Side-chain changes in a minibinder for the mercuric resistance operon regulatory protein

The target is the bacterial mercuric resistance operon regulatory protein: MEQMPIGRLAKMAGVNVETVRYYERRGLMPPPRRRASGYRHYSRRDLERMLFIRRAKELGFTLKEIGELLGLRVEPGTTCRDVREVVGRKLEDIEEKVRDLHRLKAALKQLADRCTGDGPTSECPILDALESPTDRNPADAGA

The starting binder, our first baseline, has 73 residues: GMEELTRYLAKKFYEKYDVPKIESDEEFLDHGDEVLDDYEAKFGVVLEKILTEEEYVRLFRRMKEIVLELAGL

Predicted complex (target, then binder):
Amino acid sequence: MEQMPIGRLAKMAGVNVETVRYYERRGLMPPPRRRASGYRHYSRRDLERMLFIRRAKELGFTLKEIGELLGLRVEPGTTCRDVREVVGRKLEDIEEKVRDLHRLKAALKQLADRCTGDGPTSECPILDALESPTDRNPADAGA
Amino acid sequence: GMEELTRYLAKKFYEKYDVPKIESDEEFLDHGDEVLDDYEAKFGVVLEKILTEEEYVRLFRRMKEIVLELAGL
Repeated sequence: MEQMPIGRLAKMAGVNVETVRYYERRGLMPPPRRRASGYRHYSRRDLERMLFIRRAKELGFTLKEIGELLGLRVEPGTTCRDVREVVGRKLEDIEEKVRDLHRLKAALKQLADRCTGDGPTSECPILDALESPTDRNPADAGA
Repeated sequence: GMEELTRYLAKKFYEKYDVPKIESDEEFLDHGDEVLDDYEAKFGVVLEKILTEEEYVRLFRRMKEIVLELAGL
């Protein structure tokens, strides 16, 4: 059984030492065990948990969602279906953002198609659409 | 704001601990955690629910800077 101090845990997980403390206070990491000297020590399981949290953040999960996933990993009776439900909600959020980005892309393409690149910026349809205080959608700037 | 909070915490840290005798970053962080616990108990707040991860990291690092300045290090 390997034991490591907080500094090594943080380095191996690729996070700041303060981040480990933050996750402990937020309940994402269990309360740390201490040596007789009073210093925190961590196991390989603690490292695996930190790496899980880091990887989930990289995929765009919030700390709240990560807490849900961590709970499902340890609760008796949970199945991969329960995990799929959390991921499924995340996928729906992502799909909505992709649709929004496609809408933005289409709007900007229409504005770019109307701009020859030779006019002054005071006549640029893209800048006109972005300067409208009541409509932030570039495709609607011509209405 | 954050600077005022951080300076308050740094002052409490400096008053509570003998800063030149702190031998490691881990010891500093342990003492910093105790200062935060004292603050939360005194004012009835939970800082990690108010602060983002990035703000928490910045607060600790800024607190360390101020504590070292107070100690002449």

All structures and outcomes here come from comparing computed models of the complex, and none is measured.

Imagine a mutant that differs from the baseline only by Y56D. How would its affinity compare? It is predicted to be far lower. Tyr56, on the binder's third helix, rests against the target's Tyr22 and Arg25, and with aspartate there the binder cannot be placed reliably. A short, charged side chain probably cannot replace the broad surface of the ring.

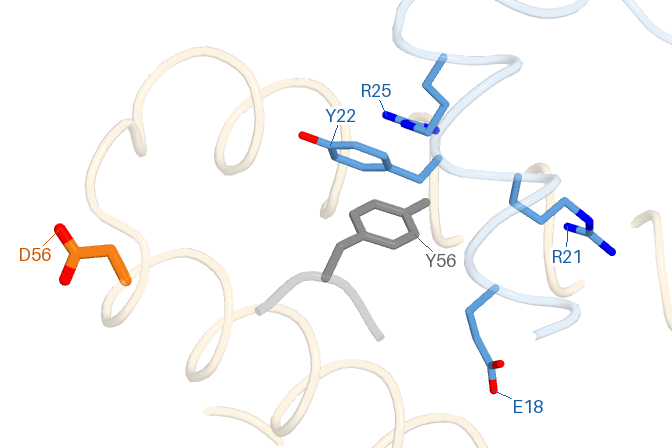
Y56D laid onto the baseline's pose, with the old side chain in gray, the new one in orange, and target Glu18, Arg21, Tyr22 and Arg25 in blue. Only one of the repeated predictions is pictured each time, with dashes for its possible hydrogen bonds; the text counts only contacts that most of the models share.

Does the binder bind better with E48I+Y56I? No, it is predicted to bind worse. In the baseline, the binder's loop residue Glu48 lies against target Tyr22, Arg25 and Arg26 and forms a salt bridge with Arg25. The mutant has no dependable modelled position. Losing the Tyr56 ring again may be the cause, but the two changes cannot be separated here.

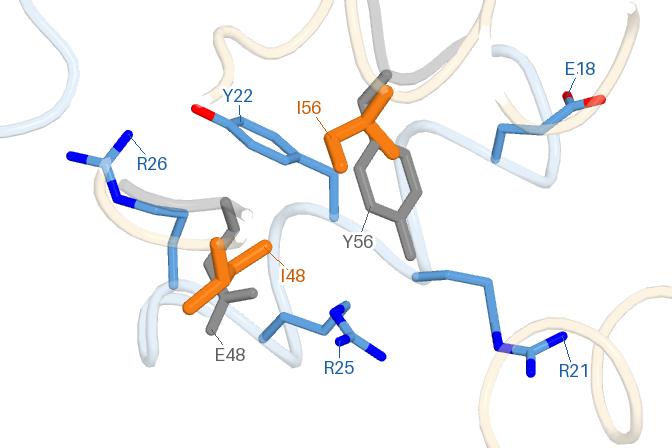
E48I+Y56I beside target Glu18, Arg21, Tyr22, Arg25 and Arg26.

Would you call E27R+E40D beneficial, detrimental or neutral? Strongly detrimental, by prediction. On the binder's second helix, Glu27 only grazes target Tyr39, while Glu40 pairs with target Arg25. How the mutant docks is uncertain. Aspartate may be too short to reach Arg25, and a new positive charge may sit badly near an arginine-rich surface, so either change could be responsible.

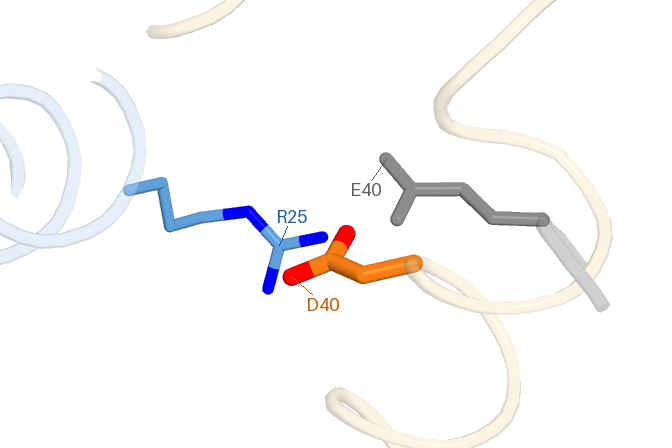
E40D laid onto the baseline's pose, with target Arg25.

Suppose we can afford only mutants that improve binding. Does E48V qualify? It does, as predicted binding goes up. Valine in this binder loop gives up the salt bridge to target Arg25 but still fits against Tyr22, Arg25 and Arg26, and a backbone hydrogen bond to Tyr22 appears. Binder Tyr56 also gains contact with target Glu18. The target's ring and arginine stems seem to suit a compact nonpolar neighbor. E48V joins the baseline.

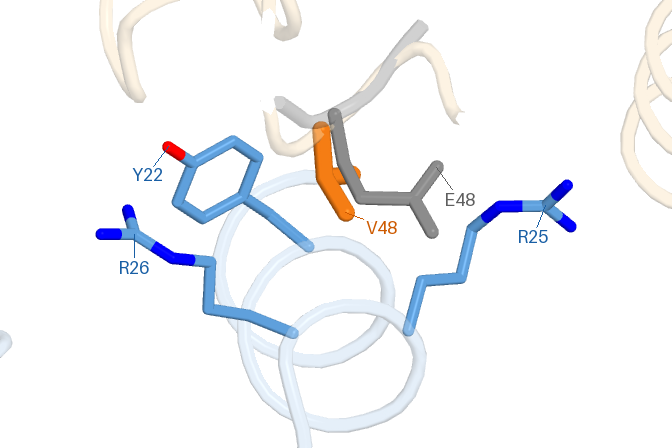
E48V among target Tyr22, Arg25 and Arg26.

Would the E27D mutant outcompete this new baseline for the target? Plausibly not, since they look evenly matched in the models. The shorter acid on the binder's second helix turns a glancing contact with target Tyr39 into a hydrogen bond. Meanwhile, packing is lost between binder Asp33 and target Arg21, and between binder Tyr56 and target Glu18. These effects may cancel, and Glu27 stays.

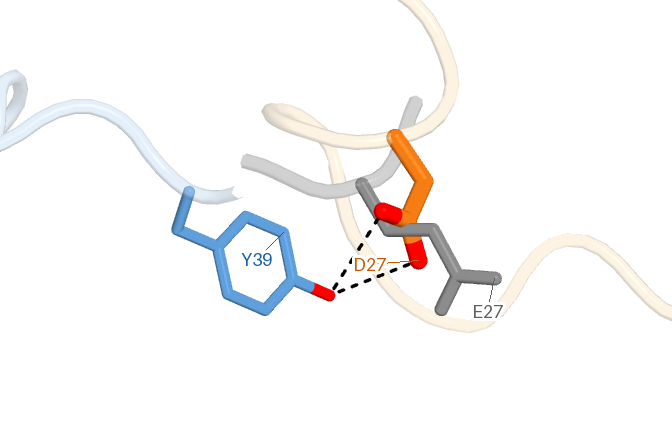
E27D next to target Tyr39.

If V57S went into the binder, would the complex be more or less stable? Less stable, the prediction says. Val57, on the binder's third helix, sits against target Glu18, which serine hardly reaches. Binder Arg61 also loses its hydrogen bond to target Asn16 and its packing and salt bridge with Glu18. Valine's bulk may help seat this stretch of helix.

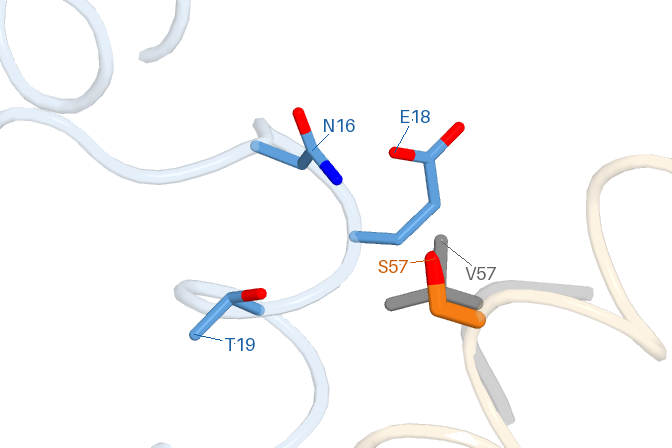
V57S with target Asn16, Glu18 and Thr19.

Picture the baseline with E40Y as its only change. Where would its affinity stand? Lower, according to the models. The salt bridge from binder Glu40 to target Arg25 disappears, and tyrosine finds no lasting partner. The binder shifts: its His31 and Glu34 meet target Tyr39, and Glu34 pairs with target Arg21, while its Glu26, Leu29 and Asp30 let go of target Tyr39, Val17 and Arg34, respectively. The new contacts apparently do not repay those lost.

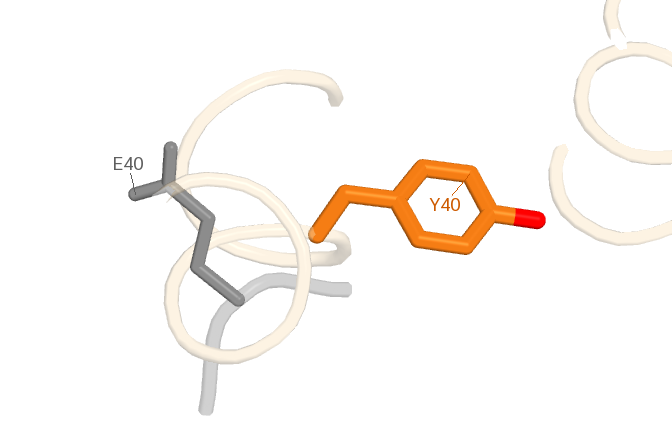
E40Y, with the baseline binder laid onto the mutant's pose.

Does E53P make the binder hold the target better? Yes, predicted binding improves. Glu53, near the start of the binder's third helix, hydrogen bonds to target Thr19 and Tyr23, lies against them and Tyr22, and pairs with Lys57. Proline trades this network for packing against target Tyr22 and Leu63. Elsewhere, binder Glu26 gains a salt bridge to target Arg40, and binder Asp33 loses packing with target Arg21. Proline often suits the first turn of a helix, and may offer a rigid nonpolar surface here. E53P is carried forward.

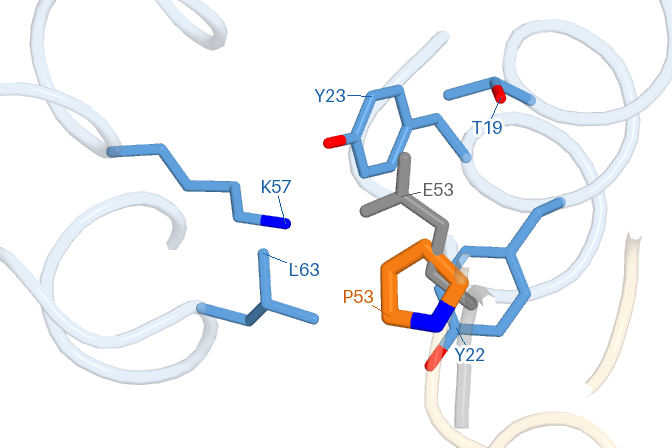
E53P facing target Thr19, Tyr22, Tyr23, Lys57 and Leu63.

Is P53I, at the same position, beneficial, detrimental or neutral? The prediction is detrimental. Isoleucine keeps proline's contacts with target Tyr22 and Leu63 and adds Thr19, Tyr23 and Lys57, though binder Glu26 loses its salt bridge to target Arg40. Touching more of the target is no guarantee of improvement. Proline's shape or backbone constraint may matter more, and it stays.

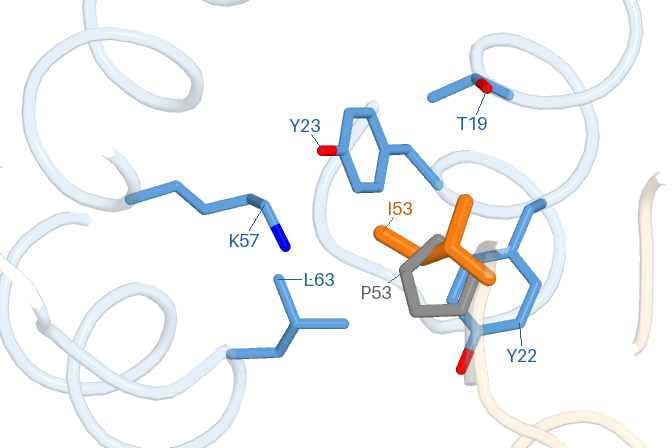
P53I with target Thr19, Tyr22, Tyr23, Lys57 and Leu63.

If only tighter binders are worth making, does L29Y+R61H earn a place? It does not, because predicted binding falls sharply. Leu29, on the binder's second helix, leans on target Arg21 and Arg40, whereas tyrosine meets Val17, Glu18 and Arg21 and hydrogen bonds to Glu18. On the binder's third helix, Arg61 has a hydrogen bond to target Asn16 plus packing and a salt bridge with Glu18, while histidine offers just a hydrogen bond to Glu18. The lost charge pair, the larger ring at 29, or both could be to blame.

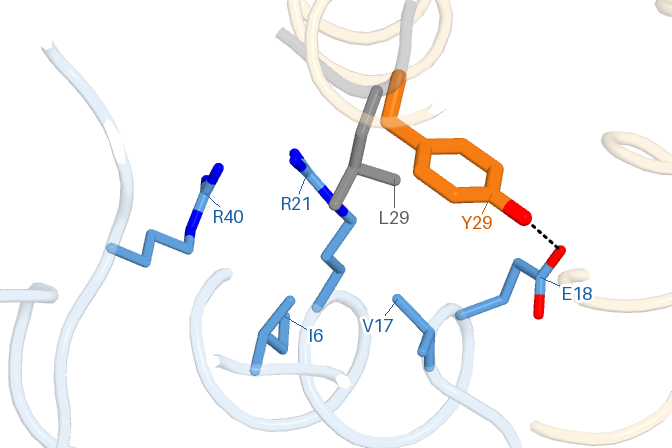
L29Y near target Ile6, Val17, Glu18, Arg21 and Arg40.

Could V57H beat the baseline in a contest for the target? No, it is expected to lose by a wide margin. Binder Val57 nestles against target Asn16 and Glu18, and the histidine mutant yields no trustworthy arrangement. Taken with the serine result, this suggests a site for a modest nonpolar side chain, with histidine too large or too polar.

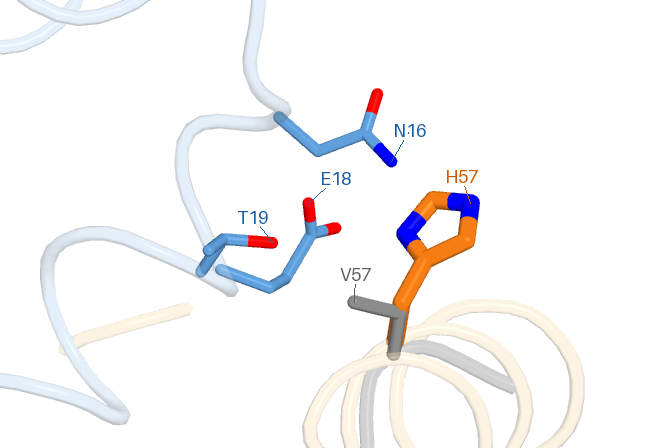
V57H beside target Asn16, Glu18 and Thr19.

With D25Y+D33E, does the complex become more or less stable? More stable, as modelled. Both changes lie on the binder's second helix. Asp25 has no consistent partner, but tyrosine rests on target Glu18 and hydrogen bonds to it. Binder Asp33 pairs with target Arg21, Arg25 and Arg40, and glutamate drops the Arg25 bridge while adding packing against Arg21. Binder Glu26 swaps a hydrogen bond to the backbone of target Arg40 for a backbone hydrogen bond with Arg21, and binder Phe60 and Arg61 lose packing with target Glu18. Neither change can be credited alone, and both enter the baseline.

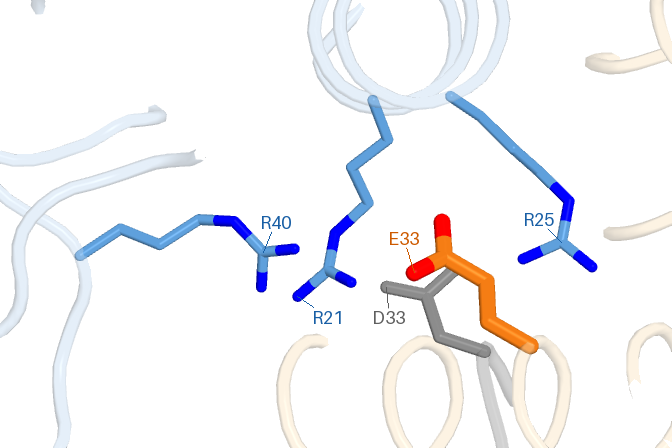
D33E among target Arg21, Arg25 and Arg40.

Consider a mutant carrying only K11R on top of this baseline. How does its affinity compare? It is predicted to be roughly unchanged. Position 11 is on the binder's first helix, where neither lysine nor arginine keeps in contact with the target. Preserving the charge outside the interface would be expected to do little, and Lys11 remains.

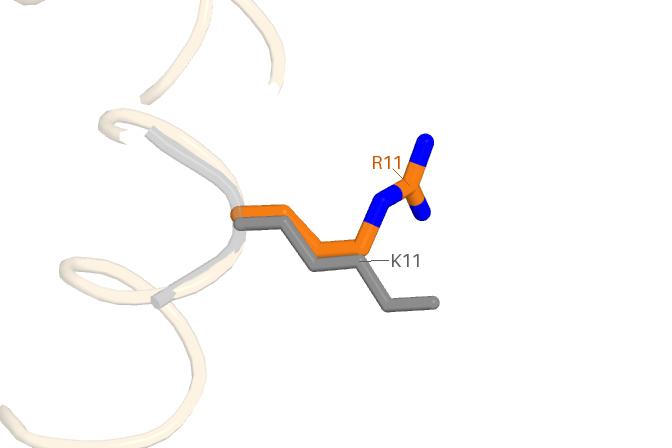
A close view of K11R on the binder.

Is binding any better with F60V? No, it is computed to be about the same. Phe60, on the binder's third helix, only brushes target Glu18. Valine packs against that residue, and binder Arg61 does so again. However, binder Glu33, Tyr56 and Val57 lose packing with target Arg21, Glu18 and Asn16, respectively. The ring seems dispensable, but with no gain the change is set aside.

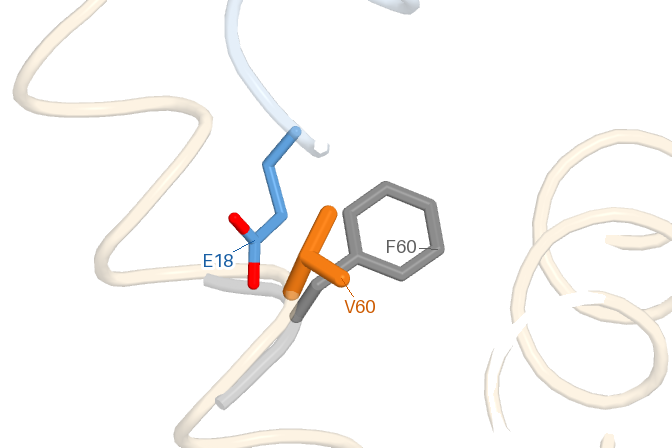
F60V next to target Glu18.

Which word fits E26D: beneficial, detrimental or neutral? Neutral, in the prediction. On the binder's second helix, either acid makes a backbone hydrogen bond with target Arg21. Aspartate gives up packing against target Tyr39 and gains a salt bridge to Arg21, while binder Val57 loses contact with target Asn16. It looks like an even trade, and the baseline keeps Glu26.

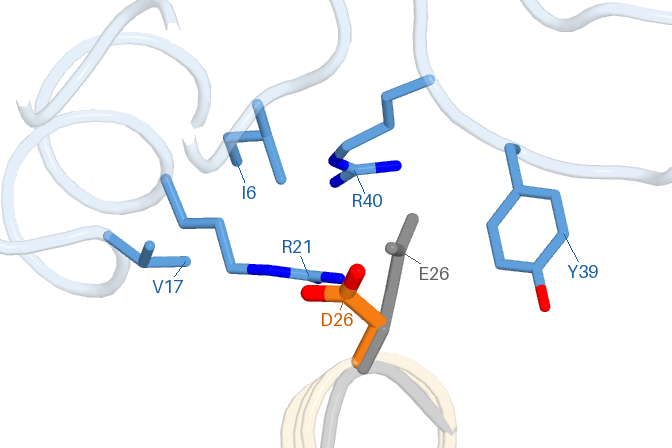
E26D with target Ile6, Val17, Arg21, Tyr39 and Arg40.

On a budget reserved for improved binders, would E40S make the cut? It would not, as predicted binding drops steeply. Serine has neither the charge nor the reach that binder Glu40 uses to pair with target Arg25, and no convincing docked structure emerges. Together with the tyrosine mutant, this points to that salt bridge as an anchor.

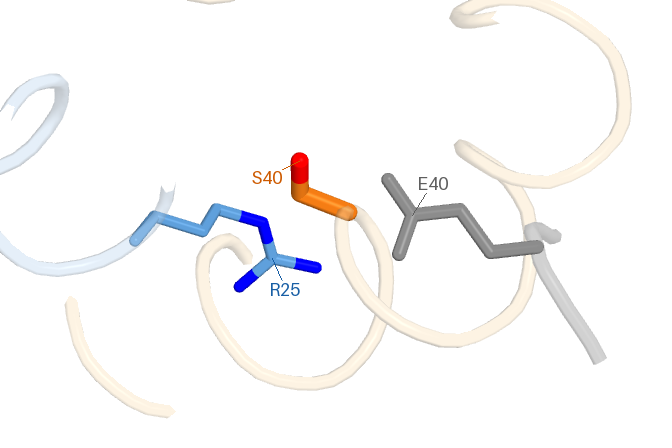
E40S laid onto the baseline's pose, with target Arg25.

Would D30Q+E33R win the target away from the baseline? No, it is predicted to lose badly. Binder Asp30 forms salt bridges with target Arg21, Arg34 and Arg40, and binder Glu33 shares Arg21 and Arg40. The mutant's placement is unresolved. Neutralizing one acid and reversing the other's charge probably replaces attraction with repulsion, though the share due to each is unknown.

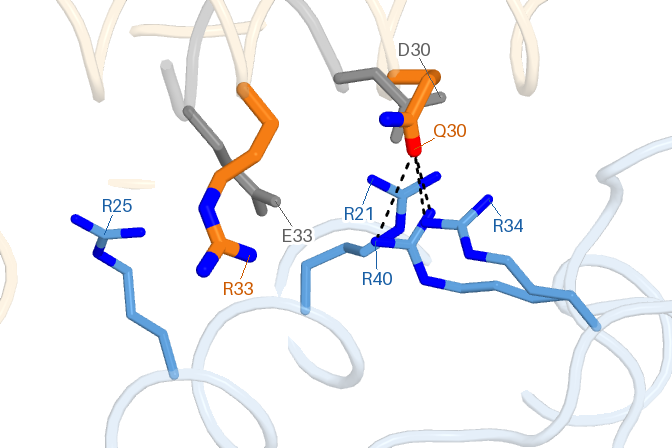
D30Q+E33R facing target Arg21, Arg25, Arg34 and Arg40.

Would L51V leave the complex more or less stable? About equally stable, the models suggest. This binder loop residue makes a backbone hydrogen bond to target Tyr22 with either side chain, which may explain the tolerance. Binder Glu33 gains packing against target Arg25 without evident benefit, and Leu51 is retained.

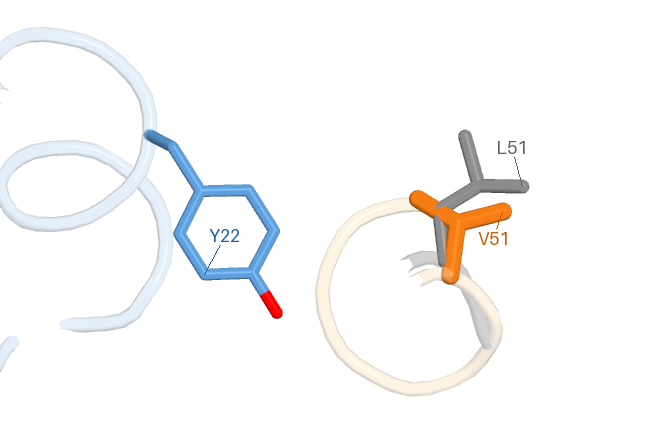
L51V beside target Tyr22.

The best design overall carries D25Y+D33E+E48V+E53P. Its interface is modelled with confidence, and it is predicted to bind far better than the start. Its sequence is: GMEELTRYLAKKFYEKYDVPKIESYEEFLDHGEEVLDDYEAKFGVVLVKILTPEEYVRLFRRMKEIVLELAGL

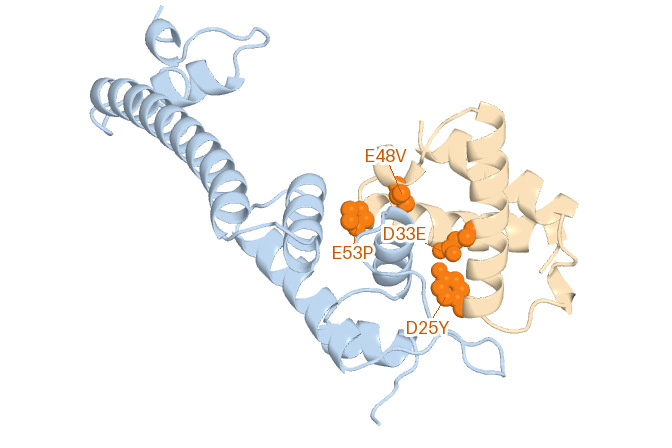
The whole final complex, with the target in pale blue, the binder in pale orange, and side chains that differ from the start as orange spheres.

So what does this target want from a binder? The predictions favor an acidic face on the binder's second helix, with Asp30 and Glu33 meeting the target's cluster of Arg21, Arg34 and Arg40, and binder Asp37 and Glu40 meeting target Arg25. Around target Tyr22, they favor nonpolar packing from the binder: a compact valine at 48, proline at 53 and the tyrosine ring at 56. Near target Asn16 and Glu18, they favor a small nonpolar side chain at binder position 57. Binder Tyr25, Leu29 and Arg61 also meet target Glu18 in the best design, although these positions, like 30 and 33, are changed only in pairs.

The predictions argue against replacing binder Glu40, stripping the acids from 30 and 33 together, putting aspartate at 56 or isoleucine at 53, using serine or histidine at 57, and combining tyrosine at 29 with histidine at 61. They are indifferent to conservative changes at binder positions 11, 26, 27 and 51, and to valine at 60. Overall they favor acids opposite the target's arginine cluster and snug nonpolar side chains around its Tyr22, even where that means giving up a salt bridge.